The target is the UPF0102 protein DDW89_05570 from Gammaproteobacteria.

Target sequence: MSGSGAQAEDIALEHLLGRGLQLITRNYRCRGGEIDLIMSDKQILVFIEVRHRTRTDFGTPEATVSHSKRRRLVLAARTYLYTHLMYAARPMRFDVLAIQGPLLERRIRWVQNAFASDE

Starting nanobody, numbered sequentially like the target: EVQLVESGGGTVQPGGSLRLSCEVSGTKLINIISGWDRQAPGKQRELVATIFKDGFTIYADSVKGRFAISRDKDKNTVYLEMNNLKPEDTAVYYCDVHITDRTKGPFVHSWGQGTQVTVSS

This is the structural model for those sequences.
């Protein structure tokens, strides 16, 4: 159980690599927040929240991110940019990669532009 | 495109106050998140204060209760009121914004040239 989040991140990364994104870094942490995956989609810098719910419901994977989590993601993204100025001029977006169910029988929903920086 | 001009920095004694201003052009404040960060000599840049589109504010622990971020939409200006200033507040202060013209589109991050704040005994 303690490795479930890391396995979900690996699944998300593999999925996004298969969609043509390139990894920049993972598990970025700073004061006030963290970002699961930072990737590029051509010129676009993509900050990705990975969500995993183990419930076996057959519904669509939930990609909703709380207001508190959105704010912390925004703060972490700003911190990342201040420390990596080579990316400062690139367009950016926040994506959610939602995974539902057991990891061997998972369903994946990738939501691009899941929220604006202060939505 | 979007430009940010910080002003209001200067030298003050410990316990003093300053008000920083950041004039934003090329977009309207009602559609962006705004903030202030700072960099002291030899230190990493750190977030100081953030004001979100809905008015929610977040502060670094080191400035809570002493600093207040606000904005004036008519003047398209973001403010940082700094009270009870301490020598450790000495830094270059930068205004920054996240700008999007769509709810779900990519956004752009912009910041200004910075304004110096010096607190000396």
């Amino acid at each position: 159980m303690s490795g479930s989040g890391a396995q979900a991140e690996d699944i998300a990364l593999e999925h996004l690599l298969g969609r043509g994104l390139q990894l920049i870094t993972r598990n970025y942490r700073c004061r006030g927040g963290e970002i699961d995956l930072i990737m590029s989609d051509k010129q676009i810098l993509v900050f990705i929240e990975v969500r995993h719910r183990t419930r076996t419901d057959f519904g669509t994977p939930e990609a909703t991110v709380s207001h508190s989590k959105r704010r912390r993601l925004v703060l972490a993204a700003r911190t990342y940019l201040y420390t990596h100025l080579m990316y400062a001029a690139r367009p950016m977006r926040f994506d959610v990669l939602a995974i539902q169910g057991p990891l061997l029988e998972r369903r994946i929903r990738w939501v691009q532009n899941a929220f604006a920086s202060d939505e | 495109e979007v430009q940010l001009v910080e002003s209001g920095g200067g030298t003050v004694q410990p316990g003093g106050s300053l008000r920083l201003s950041c004039e934003v052009s090329g977009t309207k404040l009602i559609n962006i998140i705004s903030g202030w960060d700072r960099q002291a000599p030899g230190k990493q840049r750190e977030l100081v204060a953030t004001i979100f589109k809905d008015g929610f504010t977040i502060y670094a622990d080191s400035v809570k209760g002493r600093f207040a971020i606000s904005r004036d939409k008519d003047k398209n200006t973001v403010y940082l009121e700094m009270n009870n200033l301490k020598p450790e507040d000495t830094a270059v202060y930068y205004c920054d914004v996240h700008i999007t013209d769509r709810t779900k589109g990519p956004f752009v991050h912009s910041w200004g040239q910075g304004t110096q704040v010096t607190v000396s005994s």

However plausible, the structures and binding effects described here are computed predictions, not measurements.

Assuming the I32G/I33V/H109Y design were built, would it beat the starting nanobody at binding the target?

Most likely, yes: it is predicted to bind better and becomes the reference, on which further mutations are made. In CDR3, H109 lies against target L81 and Y82, whereas tyrosine meets target R78, L81 and M92, whose long side chains plausibly suit a larger ring. In CDR1, binder position 32 still grazes target D118, and V33 keeps target D118 but loses V74. No single mutation can take the credit.

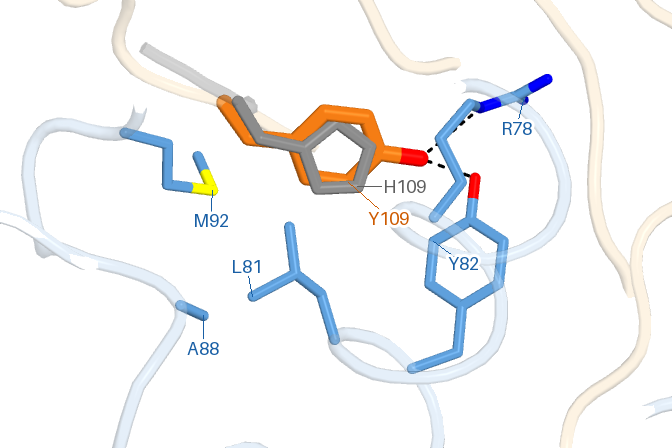
H109Y, with the old side chain gray, the new one orange, and target R78, L81, Y82 and M92 blue. In every panel, a dashed line is a polar contact in that particular model; the discussion ignores those that don't recur across predictions.

May I ask whether F52Y reduces the binder's hold on the target?

Yes, the predicted hold is greatly reduced. F52, in CDR2, rests against target R71 and V74, and the tyrosine design has no reliable placement. Only a hydroxyl is added, so this spot may lack room or a hydrogen-bond partner for it.

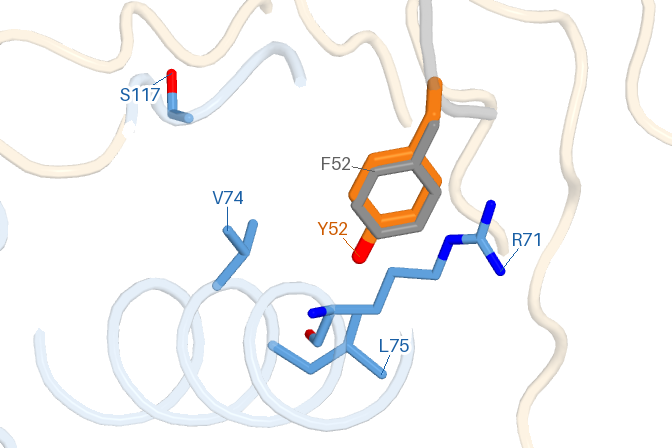
F52Y, overlaid on the reference pose, with target R71, V74 and L75.

Could you tell me whether G35V/F107L/V108F tends to improve or spoil binding?

It is predicted to spoil it badly. Binder G35 skims target R78, and binder V108 touches target P91. Binder F107 lies against target M92, F94 and S117, with a backbone hydrogen bond to M92. The new design cannot be placed with confidence, leaving the cause unresolved.

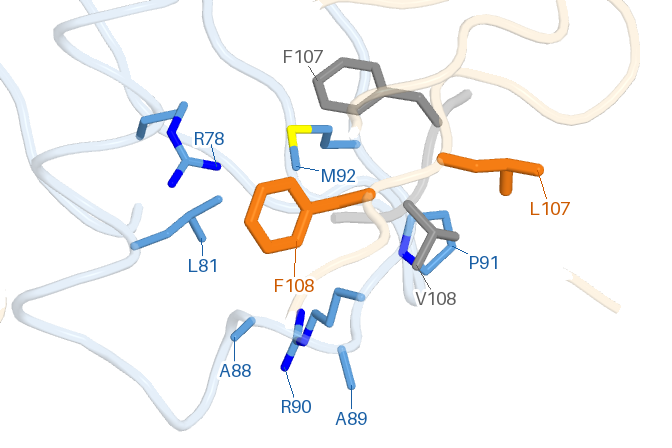
F107L/V108F with target R78, L81, P91 and M92.

Tighter or looser binding after F107D?

Far looser, by prediction, with no dependable bound structure. Aspartate puts a short, charged side chain where the ring meets the target's hydrophobic M92 and F94, probably sacrificing packing and burying a charge.

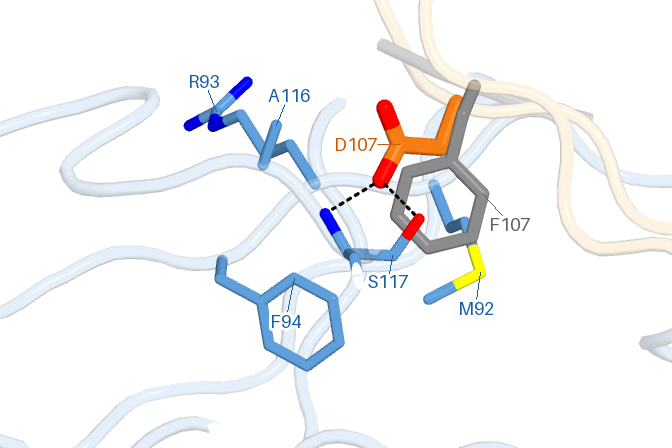
F107D with target M92, R93 and F94.

With H98L/K104T/Y109D, would the binder hold on more firmly?

No, it is expected to hold far less firmly, and its position is uncertain. Binder H98 touches target R78 and hydrogen-bonds to target S117, which a leucine side chain cannot do. Y109D removes the ring beside target L81 and M92, while binder K104 only brushes target N113 and A114. H98L and Y109D are the likelier causes, though neither is isolated.

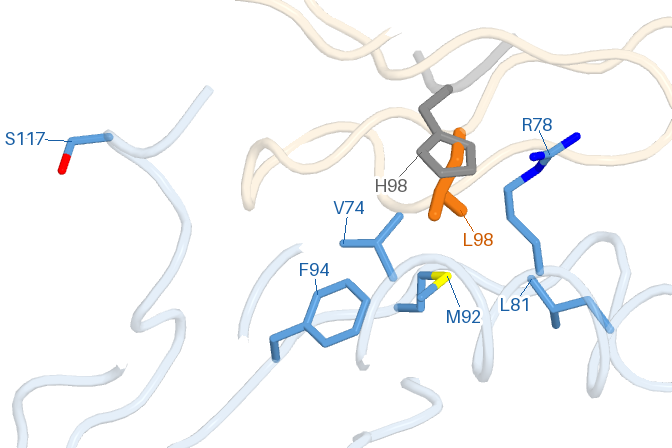
H98L with target R78, F94 and S117.

Suppose I58Y/V108Y is swapped in. Is that an upgrade for binding?

Yes, a predicted upgrade, and this design becomes the reference. In CDR2, position 58 keeps target L75 and trades target R71 for target G32, while binder L47 loses target L75. In CDR3, position 108 stays on target P91. Aromatic rings often stack well on proline, which may help here, but either mutation could supply the gain.

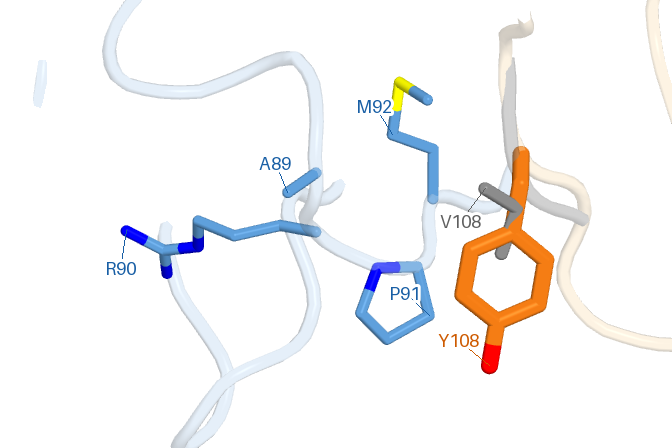
V108Y with target R90, P91 and M92.

If the Y109E design were built, would it outbind the reference?

Probably not; it is predicted to fall far short, without a trustworthy pose. Although target R78 is positive, binder Y109 also covers target L81 and M92. The site seems to need a broad ring more than an opposite charge.

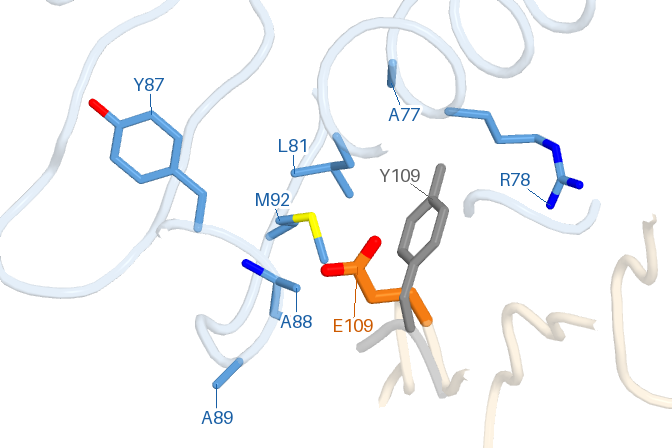
Y109E, overlaid on the reference pose, with target R78, L81 and M92.

If you don't mind my asking, does D96W weaken the hold on the target?

Yes, the modelled hold is much weaker, and no clear binding arrangement emerges. D96, at the base of CDR3, forms a salt bridge with target R78 and a hydrogen bond to target Y82. Tryptophan removes the carboxylate behind both and may also crowd the site.

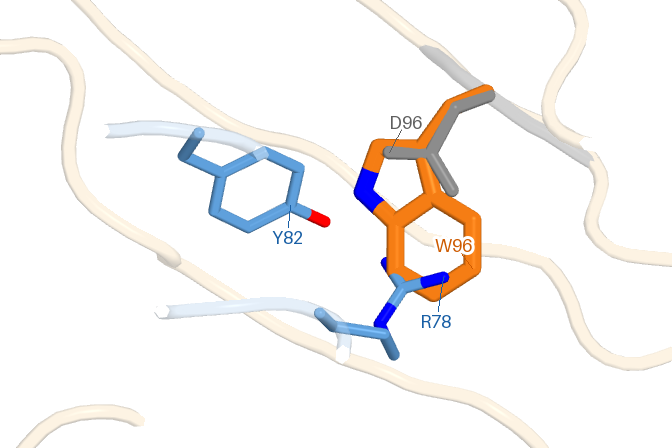
D96W, overlaid on the reference pose, with target R78 and Y82.

Would you say P106R tends to improve or spoil binding?

It improves predicted binding and is carried into the reference. P106, in CDR3, only skims target P91, M92 and N113, whereas arginine settles against target I44 and P91. No salt bridge appears for it, so reach or a freer backbone may matter more than charge. Elsewhere, binder V33 gains target R78 and binder K53 leaves target D118.

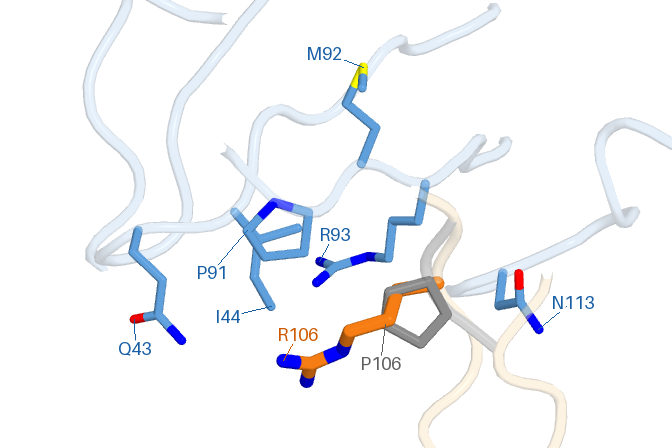
P106R with target I44, P91, M92 and N113.

Is binding tighter or looser after V33Y/D101N/F107Y?

Much looser, according to the prediction. Binder Y33 touches target V74 and S117 as well as R78, while binder H98 loses its packing and hydrogen bond with that arginine. Binder Y107 keeps the backbone bond to target M92 but exchanges target F94 and S117 for A116. Binder position 101 makes no lasting contact either way, so suspicion falls on the tyrosines.

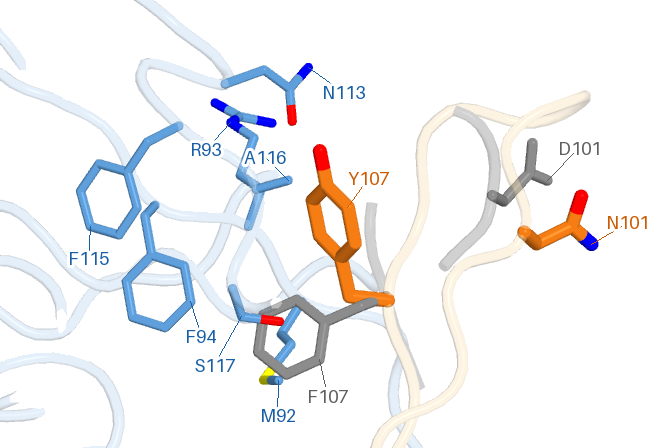
D101N/F107Y with target M92, F94, A116 and S117.

Given V33Y alone, would the binder grip the target more firmly?

No, the computed grip is less firm. Valine touches target R78, whereas tyrosine lies on target V74, and binder T50 and H98 also lose R78. The bulkier ring seems to disturb the cluster around this arginine, and new contacts, including binder L47 with target R78, apparently do not compensate.

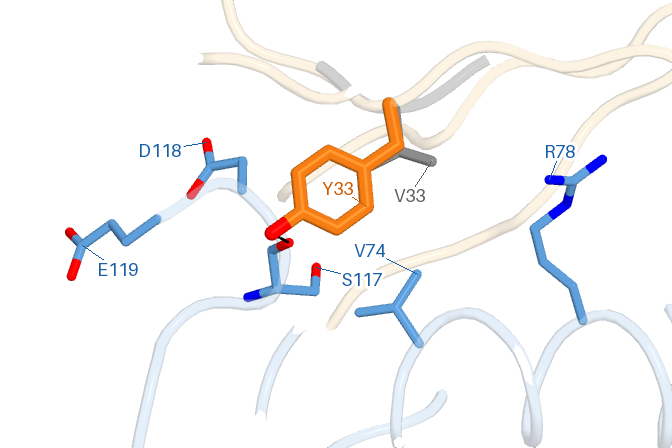
V33Y with target V74, R78 and S117.

Suppose V33Y/F107Y goes in. Would that be an upgrade?

No, a large predicted downgrade. Binder H98 again loses target R78, and binder Y107 again leaves target F94. Because V33Y alone costs less, F107Y appears to add harm in this setting, perhaps because its hydroxyl fits poorly among hydrophobic neighbours. The large drop does not require D101N.

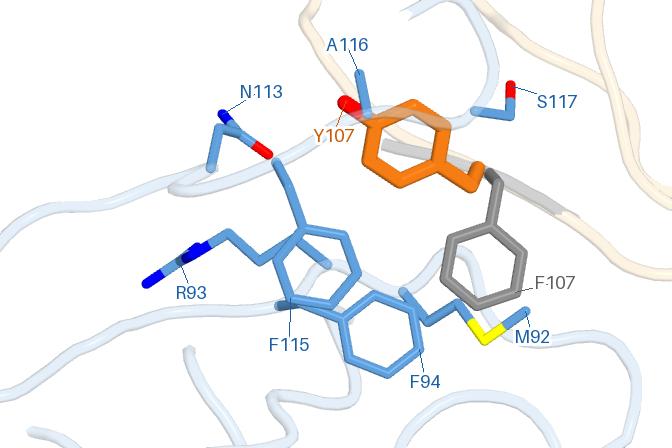
F107Y with target M92, R93, F94 and A116.

Assuming T100R/K104T were built, would it bind better than the reference?

Probably not; it is expected to fall short. In CDR3, T100 hydrogen-bonds to target D118, while arginine leans on target A116 instead. Binder T104 merely grazes target N113, where lysine has no lasting contact. Binder H98 and Y109 both lose hydrogen bonds to target R78, suggesting that the loop shifts.

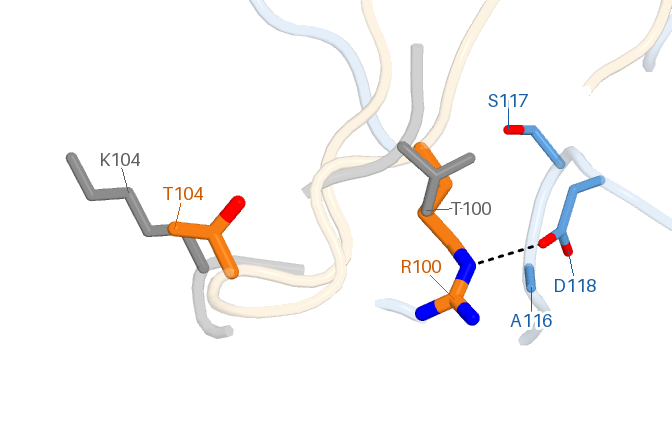
T100R/K104T with target A116, S117 and D118.

May I ask whether G32I/T100R lessens the binder's hold?

Yes, the predicted hold drops sharply, even though binder R100 forms a salt bridge with target D118. Binder V33 loses target R78, binder H98 loses its hydrogen bond to it, and binder L47 leaves target Y82. The binder's restored I32 has no persistent target contact, so any harm from it is probably indirect, perhaps through the shape of CDR1.

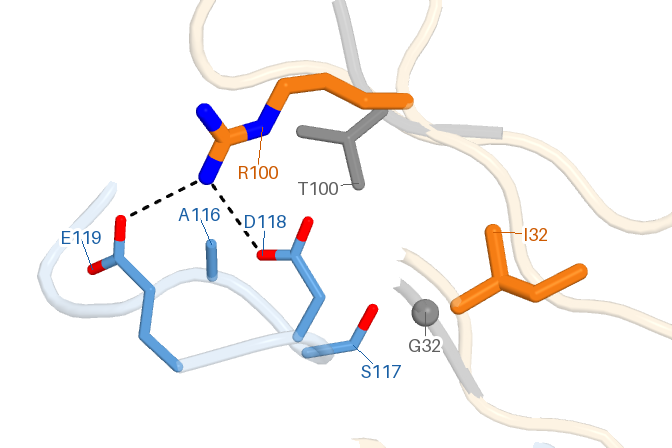
G32I/T100R with target A116, D118 and E119.

Could you let me know whether F56W improves or spoils binding?

It seems to do neither in the prediction, so the reference keeps F56. Either ring in this CDR2 position lies against target R71, suggesting that phenylalanine already offers enough surface. A new salt bridge between binder R102 and target E119 brings no evident net gain.

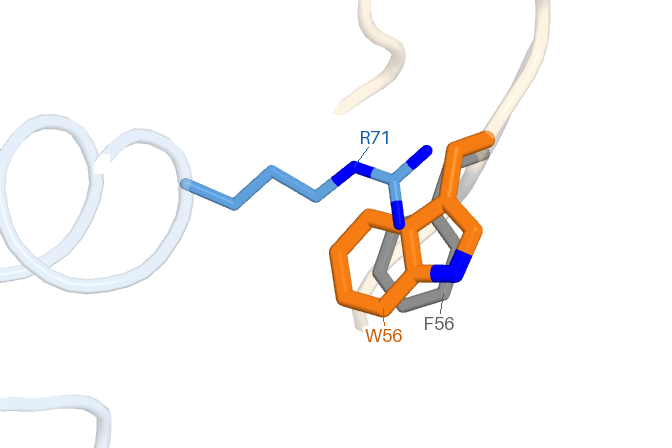
F56W with target R71.

Tighter or looser with T100R/F107Y?

Far looser, as modelled. Binder R100 again pairs with target D118, but binder Y107 loses target R93 and F94. Target R78 also loses its contact with binder V33 and its hydrogen bond with binder H98. The added salt bridge apparently cannot make up for these losses.

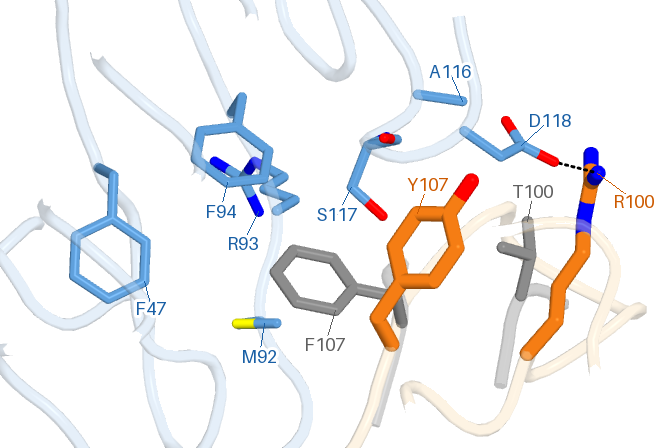
T100R/F107Y with target M92, F94, A116 and D118.

If the binder carried V33Y/F56W/F107Y, would it hold on more firmly?

No, much less firmly by prediction. Binder W56 stays on target R71, but binder Y107 leaves target F94, and binder positions 33 and 50 leave target R78. The result resembles V33Y/F107Y, with no sign of rescue by the tryptophan.

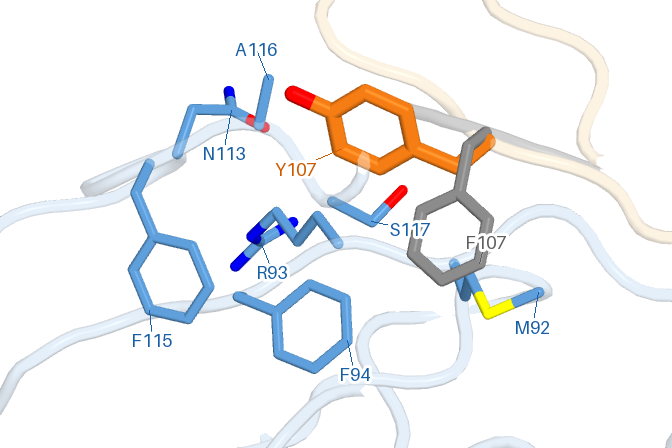
F107Y with target M92, R93, F94 and A116.

The best design overall carries I32G/I33V/I58Y/P106R/V108Y/H109Y. It is predicted to bind far better than the start, with a confidently modelled interface.

Final sequence: EVQLVESGGGTVQPGGSLRLSCEVSGTKLINGVSGWDRQAPGKQRELVATIFKDGFTYYADSVKGRFAISRDKDKNTVYLEMNNLKPEDTAVYYCDVHITDRTKGRFYYSWGQGTQVTVSS

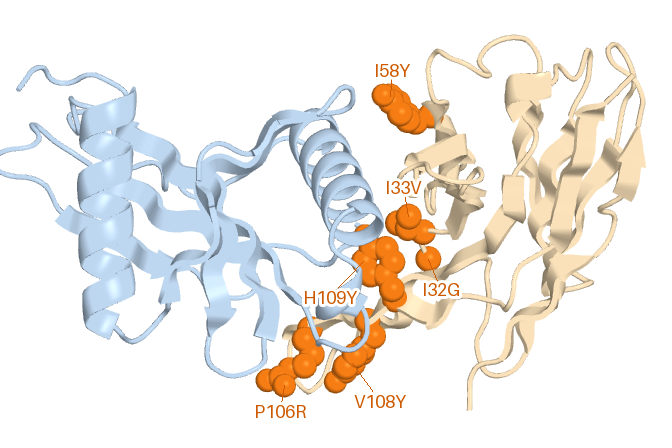
The final complex, with the target pale blue, the binder pale orange, and side chains that differ from the start as orange spheres.

The predictions favor a binder that surrounds target R78 and the helix bearing it. That means aspartate at binder position 96, hydrogen bonds from T50 and H98, a compact V33 and an aromatic Y109. The binder's framework residues D37, R45, L47 and W111 cover target Y82. In CDR2, the rings of F52 and F56 and the charge of D54 meet target R71, while Y58 lies on target L75.

Along CDR3, they favor phenylalanine at 107 against target M92 and F94, a long R106 and an aromatic Y108 beside target P91, and a small polar T100 at target D118. They disfavor acids at binder positions 107 and 109, added hydroxyls at 52 and 107, and bulky rings at 33 and 96. Every design with arginine at 100 also fares worse, though that mutation never appears alone. New contacts elsewhere do not appear to repay a disturbed cluster around target R78.